User: Which surface of the target does this nanobody cover?
The target, a four helix bundle protein from the Microgenomates group: MEFSKEIIRLCKILPKSIITIPLIGQLIRSGTAIGANYIEANDSLGKKDFIHRIKIARKEAKETMYWLKLINEADNKFKEQIEILLKECTELKNILSAIIKNSI
The starting nanobody: EVQLQASGGGFVQPGGSLRLSCAASGSILSLGSVGWFRQAPGKEREFVSAIDLLFTGKSYYADSVKGRFTISRDNSKNTVYLQMNSLRAEDTATYYCAPVYNGRGEVFYDYWGQGTQVTVSS

Predicted structure:
Amino acid sequence: MEFSKEIIRLCKILPKSIITIPLIGQLIRSGTAIGANYIEANDSLGKKDFIHRIKIARKEAKETMYWLKLINEADNKFKEQIEILLKECTELKNILSAIIKNSI
Amino acid sequence: EVQLQASGGGFVQPGGSLRLSCAASGSILSLGSVGWFRQAPGKEREFVSAIDLLFTGKSYYADSVKGRFTISRDNSKNTVYLQMNSLRAEDTATYYCAPVYNGRGEVFYDYWGQGTQVTVSS
């Protein structure tokens, strides 16, 4: 929940231009999808379904890292905030990988 | 491989309080969610409470313990706690903690380790 809120907060303060608007849209979609897929995993009907949903959440975390890097290239005015979120997203990806390992 | 150890049980009078600990051998975040269960002699193990450790922080409680028990965590100590207040004789049981994959308290594995005994008696 906290990570998705931080993504939304960042997107609210980012400058909106012909270049950044599409990147912000992608960042919002992928960044909020991490938590959404994790919530779906917690509502899973079995172990296999849980692992599948966690793998999807991890995929969205990897994609979110990519969009954060592209936004940082497009506008470096918020570099510090973006790098904090990039680090947190990388940690989320690593935690999701550990959950998958512990579930197999 | 993260292992969970329940502790903190004991003897307490009705109306008393007790706090159980579920300590992990590694990061509790890698478990996703942790649940508490209890089993009285001659009865089936029942779900008590669970907490999501990673995203929602949402806590779940069995109807029999709502308002009396509180589940919490300390990520820096890799420990989940169960604060049990207003204890009753029917809370007497061996308490176990285990990783769960949903808020209904369904577990990944059918191994429980040693529990911690809670006895509520006059």
């Amino acid at each position: 929940m906290e990570f998705s809120k931080e993504i939304i907060r960042l997107c609210k303060i980012l400058p909106k231009s012909i270049i950044t608007i599409p990147l912000i849209g992608q960042l919002i979609r992928s960044g909020t999808a991490i938590g959404a897929n994790y919530i779906e995993a917690n509502d899973s009907l079995g172990k296999k379904d849980f692992i599948h949903r966690i793998k999807i959440a991890r995929k969205e975390a990897k994609e979110t890292m990519y969009w954060l890097k592209l936004i940082n290239e497009a506008d470096n005015k918020f570099k510090e905030q973006i790098e904090i979120l990039l680090k947190e997203c990388t940690e989320l990806k690593n935690i999701l990988s550990a959950i998958i390992k512990n579930s197999i | 491989e993260v292992q969970l150890q329940a502790s903190g049980g004991g003897f307490v009078q009705p109306g008393g309080s007790l706090r159980l600990s579920c300590a992990a051998s590694g990061s509790i975040l890698s478990l996703g969610s942790v649940g508490w269960f209890r089993q009285a002699p001659g009865k089936e193990r029942e779900f008590v409470s669970a907490i999501d450790l990673l995203f929602t922080g949402k806590s779940y409680y069995a109807d029999s313990v709502k308002g009396r028990f509180t589940i919490s965590r300390d990520n820096s100590k890799n420990t989940v706690y169960l604060q049990m207040n207003s204890l009753r004789a029917e809370d007497t049981a061996t308490y176990y903690c285990a990783p769960v994959y949903n808020g209904r308290g369904e577990v990944f594995y059918d191994y429980w380790g040693q529990g911690t005994q809670v006895t509520v008696s006059s």

Reply: It covers two mostly helical stretches, roughly I34 to F50 and L92 to I104, where hydrophobic side chains lie beside polar ones. Numbering runs sequentially along each chain, without an antibody scheme. All structures and effects on binding here are a prediction model's presumably reasonable guesses, not measurements.

User: What happens with R104→Q in the nanobody's CDR3?

Reply: The predicted effect is negative. R104 forms a salt bridge with target D43 and a hydrogen bond to the backbone of S44, while the mutant has no reliable pose. Glutamine is shorter and neutral, so losing the charge pair is a likely cause. The start remains the working design.

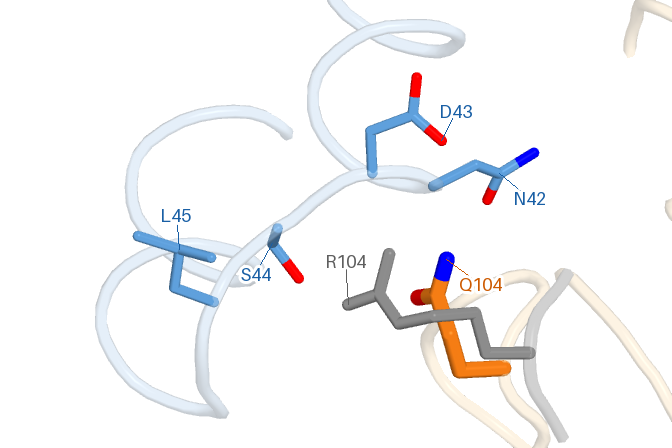
R104→Q beside target D43 and S44, with the old side chain gray, the new one orange and target residues blue. The close-ups each come from a single predicted structure, whose polar contacts are dashed; only those that persist from model to model count as bonds in the text.

User: What about D52→E in CDR2 with Y101→M in CDR3?

Reply: Predicted binding is much stronger, and this becomes the working design. E52 keeps aspartate's packing and hydrogen bond with target Y38, but drops the bond to N42. M101 touches target G46 and F50 as tyrosine does, adds K47, and bonds to N42 through its backbone. Flexible methionine may fit this patch better, though either change could drive the gain.

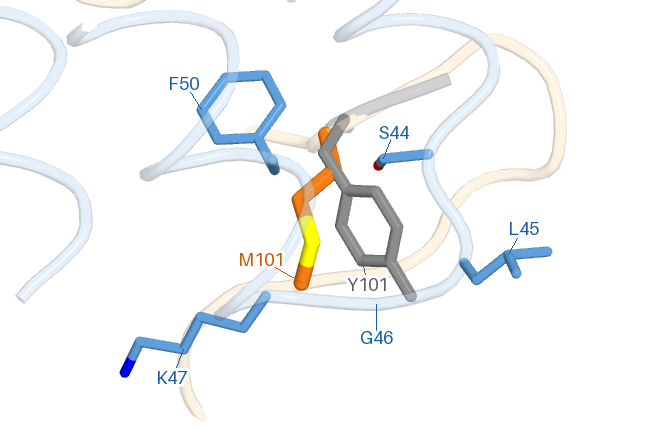
Y101→M with target G46, K47 and F50.

User: And G32→N in CDR1 with F55→G?

Reply: The pair is expected to hurt badly. In the working design, G32's backbone bonds to target Y38, and F55 lies against I34, G35, Y38 and L92. The mutant cannot be placed with confidence. Glycine at 55 removes a large hydrophobic side chain, while asparagine may crowd position 32.

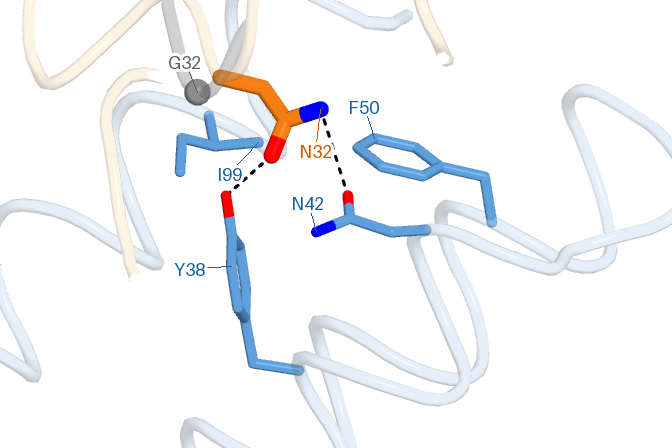
G32→N near target Y38, N42, F50 and I99.

User: How does G32→L with Y109→W fare?

Reply: Predicted binding is far weaker. Y109 in CDR3 rests on target I104 and bonds to the backbones of target N102 and I104. Tryptophan lacks its hydroxyl, and leucine adds bulk where G32 meets Y38. Either could matter, but the pose is too uncertain to say.

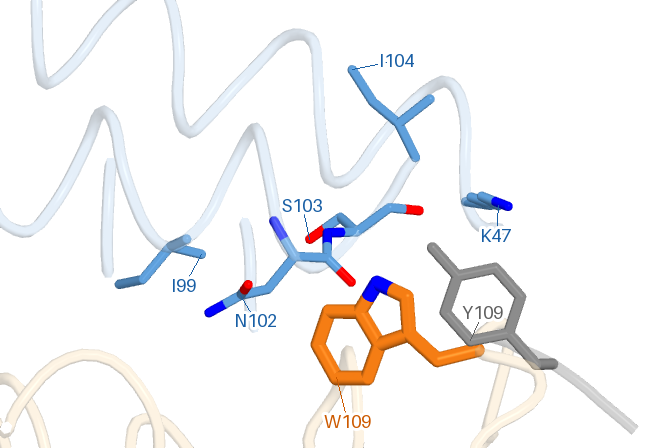
Y109→W, laid onto the earlier design's pose, near target N102 and I104.

User: Suppose we combine F55→P, F108→W and Y109→D.

Reply: The modelled interface deteriorates sharply. Three aromatic contacts change together, including F108's against target K47, F50 and S103, and no dependable pose emerges. Proline restricts the backbone, tryptophan needs more room, and aspartate is poorly suited to bonding with backbone carbonyls. Their effects cannot be separated.

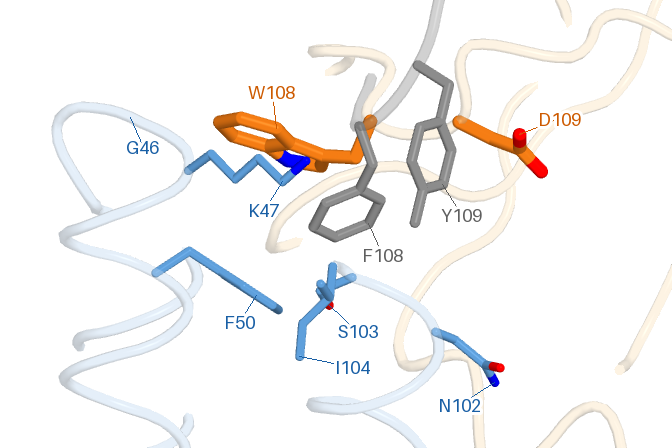
F108→W and Y109→D, laid onto the earlier design's pose, near target K47, F50 and I104.

User: What do L29→I, E52→I and N102→I do?

Reply: Their predicted effect is strongly negative. Beforehand, nanobody L29 touches target I95, E52 bonds to Y38, and the nanobody's N102 sits against N42. Afterwards the binding position is unclear. Two polar side chains become hydrophobic, which may suit Y38's hydroxyl and N42's amide poorly.

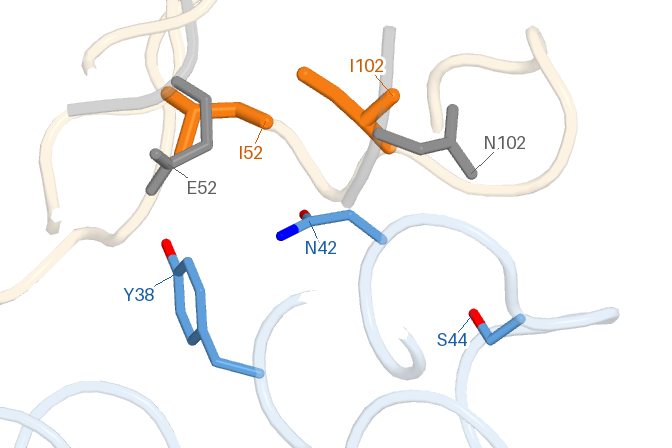
Nanobody E52→I and N102→I near target Y38, N42 and S44.

User: And F108→P with Y109→F?

Reply: This mutant is predicted to bind far more weakly. P108 loses target F50 and only grazes K47 and S103. F109, with no hydroxyl, loses the bonds to the backbones of target N102 and I104. M101's bond to N42 also goes. A new backbone bond from F55 to target M1 apparently cannot compensate for the loosened CDR3.

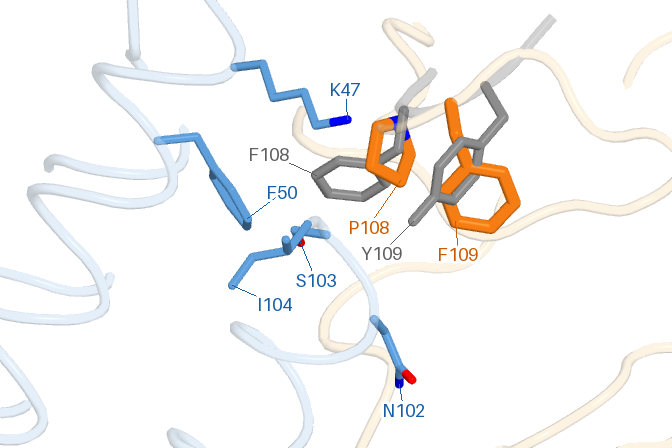
F108→P and Y109→F with target K47, F50, N102 and S103.

User: What about G32→Y with the nanobody's N102→E?

Reply: These changes are expected to hurt greatly. The prediction settles on no clear pose. Tyrosine puts a large ring where glycine approaches target Y38, and glutamate brings negative charge to the contact with N42, near acidic D43. Crowding and repulsion are both plausible.

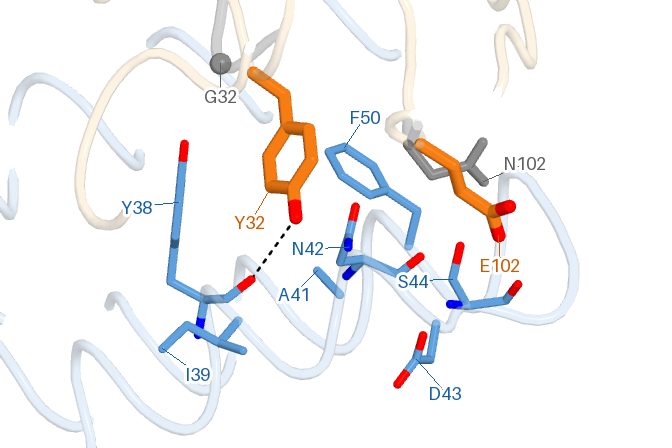
Nanobody G32→Y and N102→E near target Y38, N42 and D43.

User: How about L29→N, S30→F and F108→T?

Reply: Predicted binding is much weaker. Polar N29 hardly reaches target I95. F30 touches I95 instead, but loses serine's backbone bond to target N102. T108 contacts target N102 and S103 while giving up K47 and F50, and M101 slips off G46. Reduced hydrophobic cover on F50 may contribute.

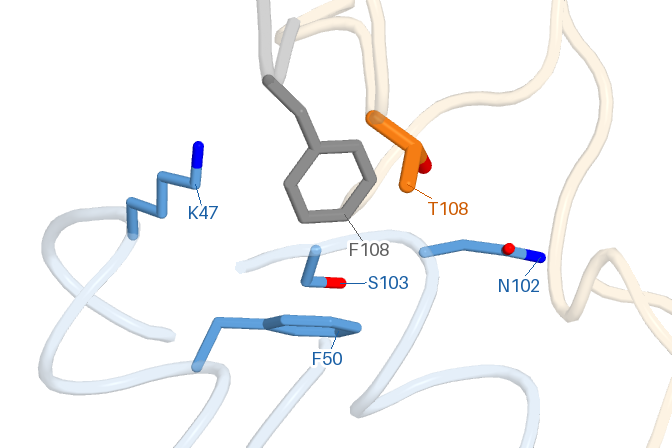
F108→T with target K47, F50, N102 and S103.

User: What does S30→E do alone?

Reply: The modelled interface improves, making this the working design. E30 keeps the backbone bond to target N102 and adds packing against A98, probably through its longer carbon chain. Elsewhere, F108's backbone gains a bond to target K47. No salt bridge appears, so reach may matter more than charge.

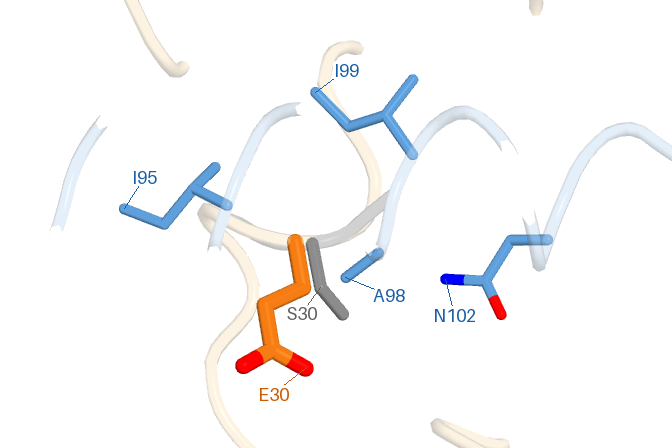
S30→E with target I95, A98, I99 and N102.

User: And L29→Y, F55→M and M101→F?

Reply: The predicted effect is large and negative. Y29 only brushes target I95 and I99. Of phenylalanine's partners, M55 holds only Y38, and neighbouring L54 loses L92. F101 still covers target G46, K47 and F50 but lacks the backbone bond to N42. The new rings may fit poorly, although no change is tested alone.

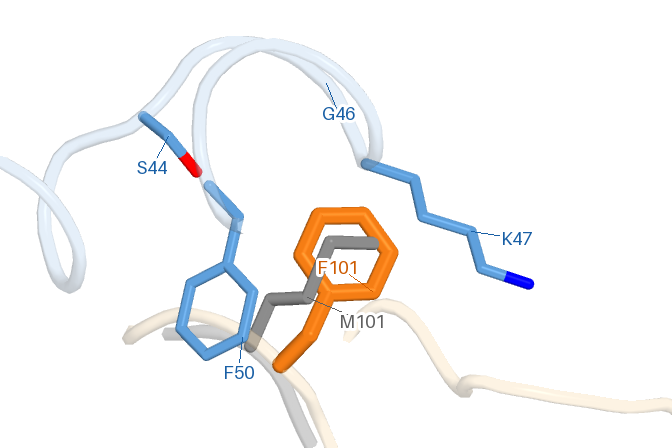
M101→F with target G46, K47 and F50.

User: What follows from L29→V, S33→Q and E52→L?

Reply: The nanobody is predicted to bind more weakly. V29 still touches target I95, and Q33, like serine, makes little contact. L52 lies against Y38 and I39 but cannot hydrogen-bond through its side chain. Nanobody L53 and L54 gain backbone bonds to Y38, and Y60 bonds to N42. However, L54 loses L92, T56 loses I39, and M101 loses its N42 bond, suggesting a costly rearrangement.

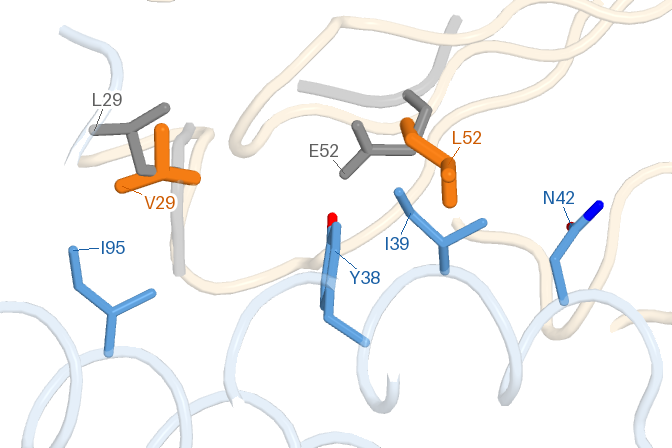
E52→L and L29→V with target Y38, I39 and I95.

User: What about just G32→S?

Reply: Predicted binding is far weaker. The contacts don't explain it: S32 keeps the backbone bond to target Y38, adds another bond to it and touches I99. Elsewhere, Y109 gains a bond to target N102 and F108 loses its bond to K47. Since every replacement at 32 appears in a poorer mutant, the loop may need glycine's small size or backbone freedom.

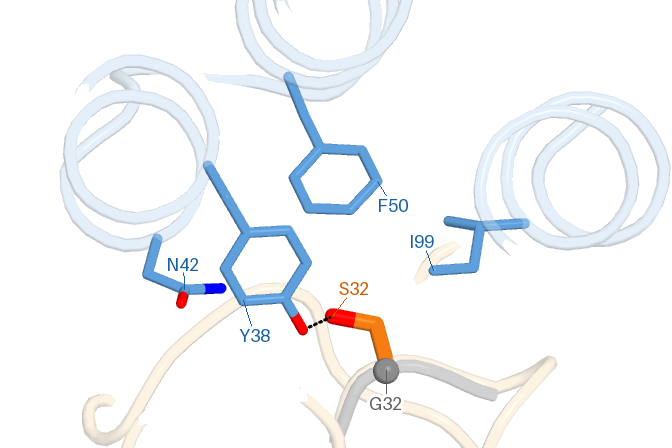
G32→S with target Y38 and I99.

User: And L29→I, F55→M and Y109→R together?

Reply: The combination is expected to help, and becomes the working design. I29 keeps target I95, while M55 holds G35, Y38 and L92 but releases M1 and I34. By this stage Y109 scarcely touches target N102, whereas R109 bonds to the backbones of N102 and I104, as suits a long hydrogen-bond donor. L31 gains contact with target N102, and G32 loses its Y38 bond. Arginine is a plausible contributor, but isn't isolated. I29 and M55 each appear in an earlier, poorer mutant, so accompanying changes matter.

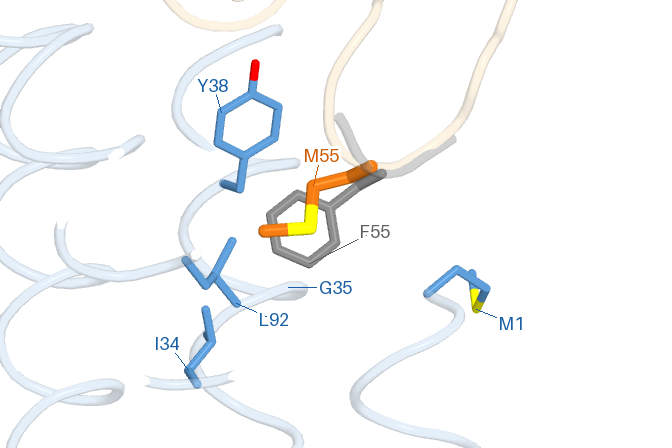
F55→M with target M1, I34, G35, Y38 and L92.

User: What happens with M101→W, F108→L and R109→A?

Reply: The modelled interface deteriorates. W101 keeps methionine's contacts and adds target S44. L108 retains F50 and S103, adding target N102 and a backbone bond to K47. But A109 is too short for arginine's bonds, R104 loses its D43 salt bridge, L31 leaves target N102, and M55 leaves L92. These losses seem to outweigh the additions.

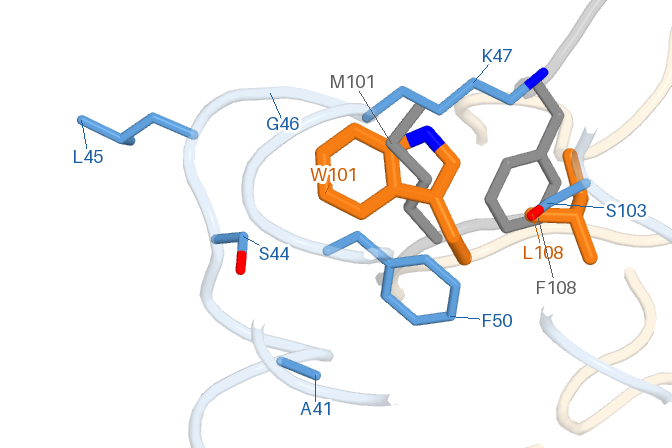
M101→W and F108→L with target S44, K47, F50 and S103.

User: How about I29→Y, M55→Y and R109→K?

Reply: Predicted binding is much weaker. Y29 still meets target I95, while Y55 trades L92 for M1. K109 keeps the charge but loses both bonds to the target backbone, hinting that arginine's reach and multiple donors matter. G32 regains its Y38 bond, but L31 loses target N102 and M101 loses G46. Either tyrosine may share responsibility.

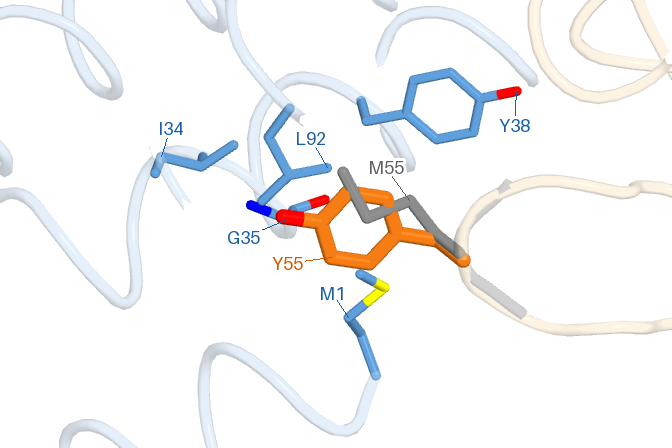
M55→Y with target M1, G35, Y38 and L92.

User: And I29→V, L31→Y and the nanobody's N102→Y?

Reply: The predicted effect is negative. V29 and Y31 keep their respective contacts with target I95 and N102. Y102 presses against target N42, which asparagine now only skims. Meanwhile, M101 loses its N42 bond, and R104 loses both D43 and S44. The new ring at 102 may displace this part of CDR3.

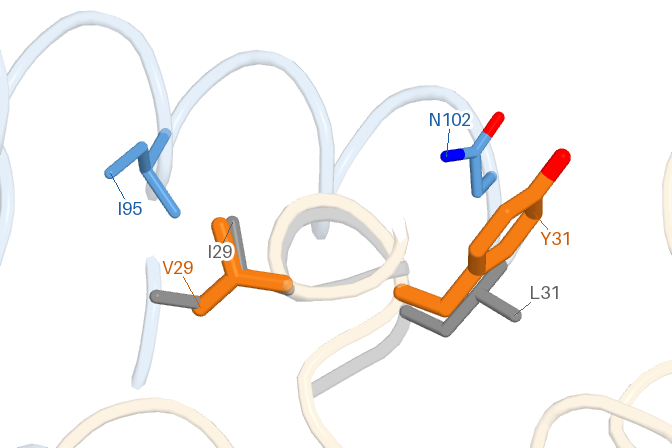
I29→V and L31→Y with target I95 and N102.

User: Which design comes out best overall?

Reply: The one carrying L29→I, S30→E, D52→E, F55→M, Y101→M and Y109→R. It has a confidently modelled interface and is predicted to bind much more tightly than the start.
Its sequence: EVQLQASGGGFVQPGGSLRLSCAASGSIIELGSVGWFRQAPGKEREFVSAIELLMTGKSYYADSVKGRFTISRDNSKNTVYLQMNSLRAEDTATYYCAPVMNGRGEVFRDYWGQGTQVTVSS

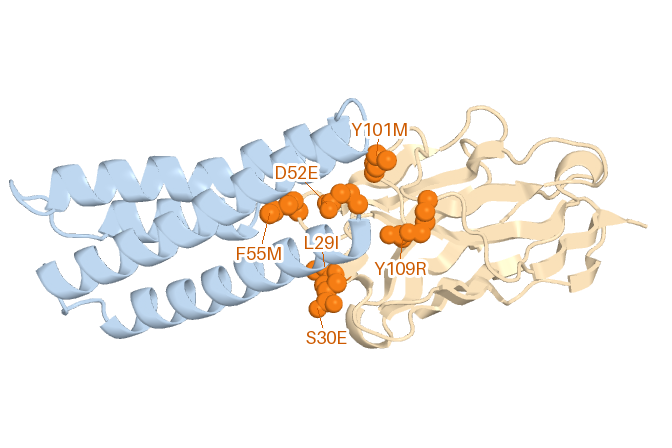
The final complex, with the target pale blue, the nanobody pale orange and side chains that differ from the start as orange spheres.

User: So what does this target want from a binder?

Reply: The predictions favor hydrophobic cover with well-placed polar contacts. Target Y38, L92 and I95 suit aliphatic side chains at nanobody 29 and 54, and methionine or phenylalanine at 55. Target F50 suits methionine at 101 and phenylalanine at 108. Glutamate at 52 bonds to Y38, and glutamate at 30 reaches A98, beside L31 on target N102. Arginine at 104 pairs with D43, while arginine at 109 bonds to the backbones of target N102 and I104.

The clearest things to avoid, each supported by a single change, are replacing G32, even with serine, and swapping R104 for neutral glutamine. Combined changes argue more tentatively against tyrosine at 29, hydrophobic residues at 52, replacing the nanobody's N102, and proline or very small side chains at 55 and 108. Extra contacts alone do not ensure stronger predicted binding.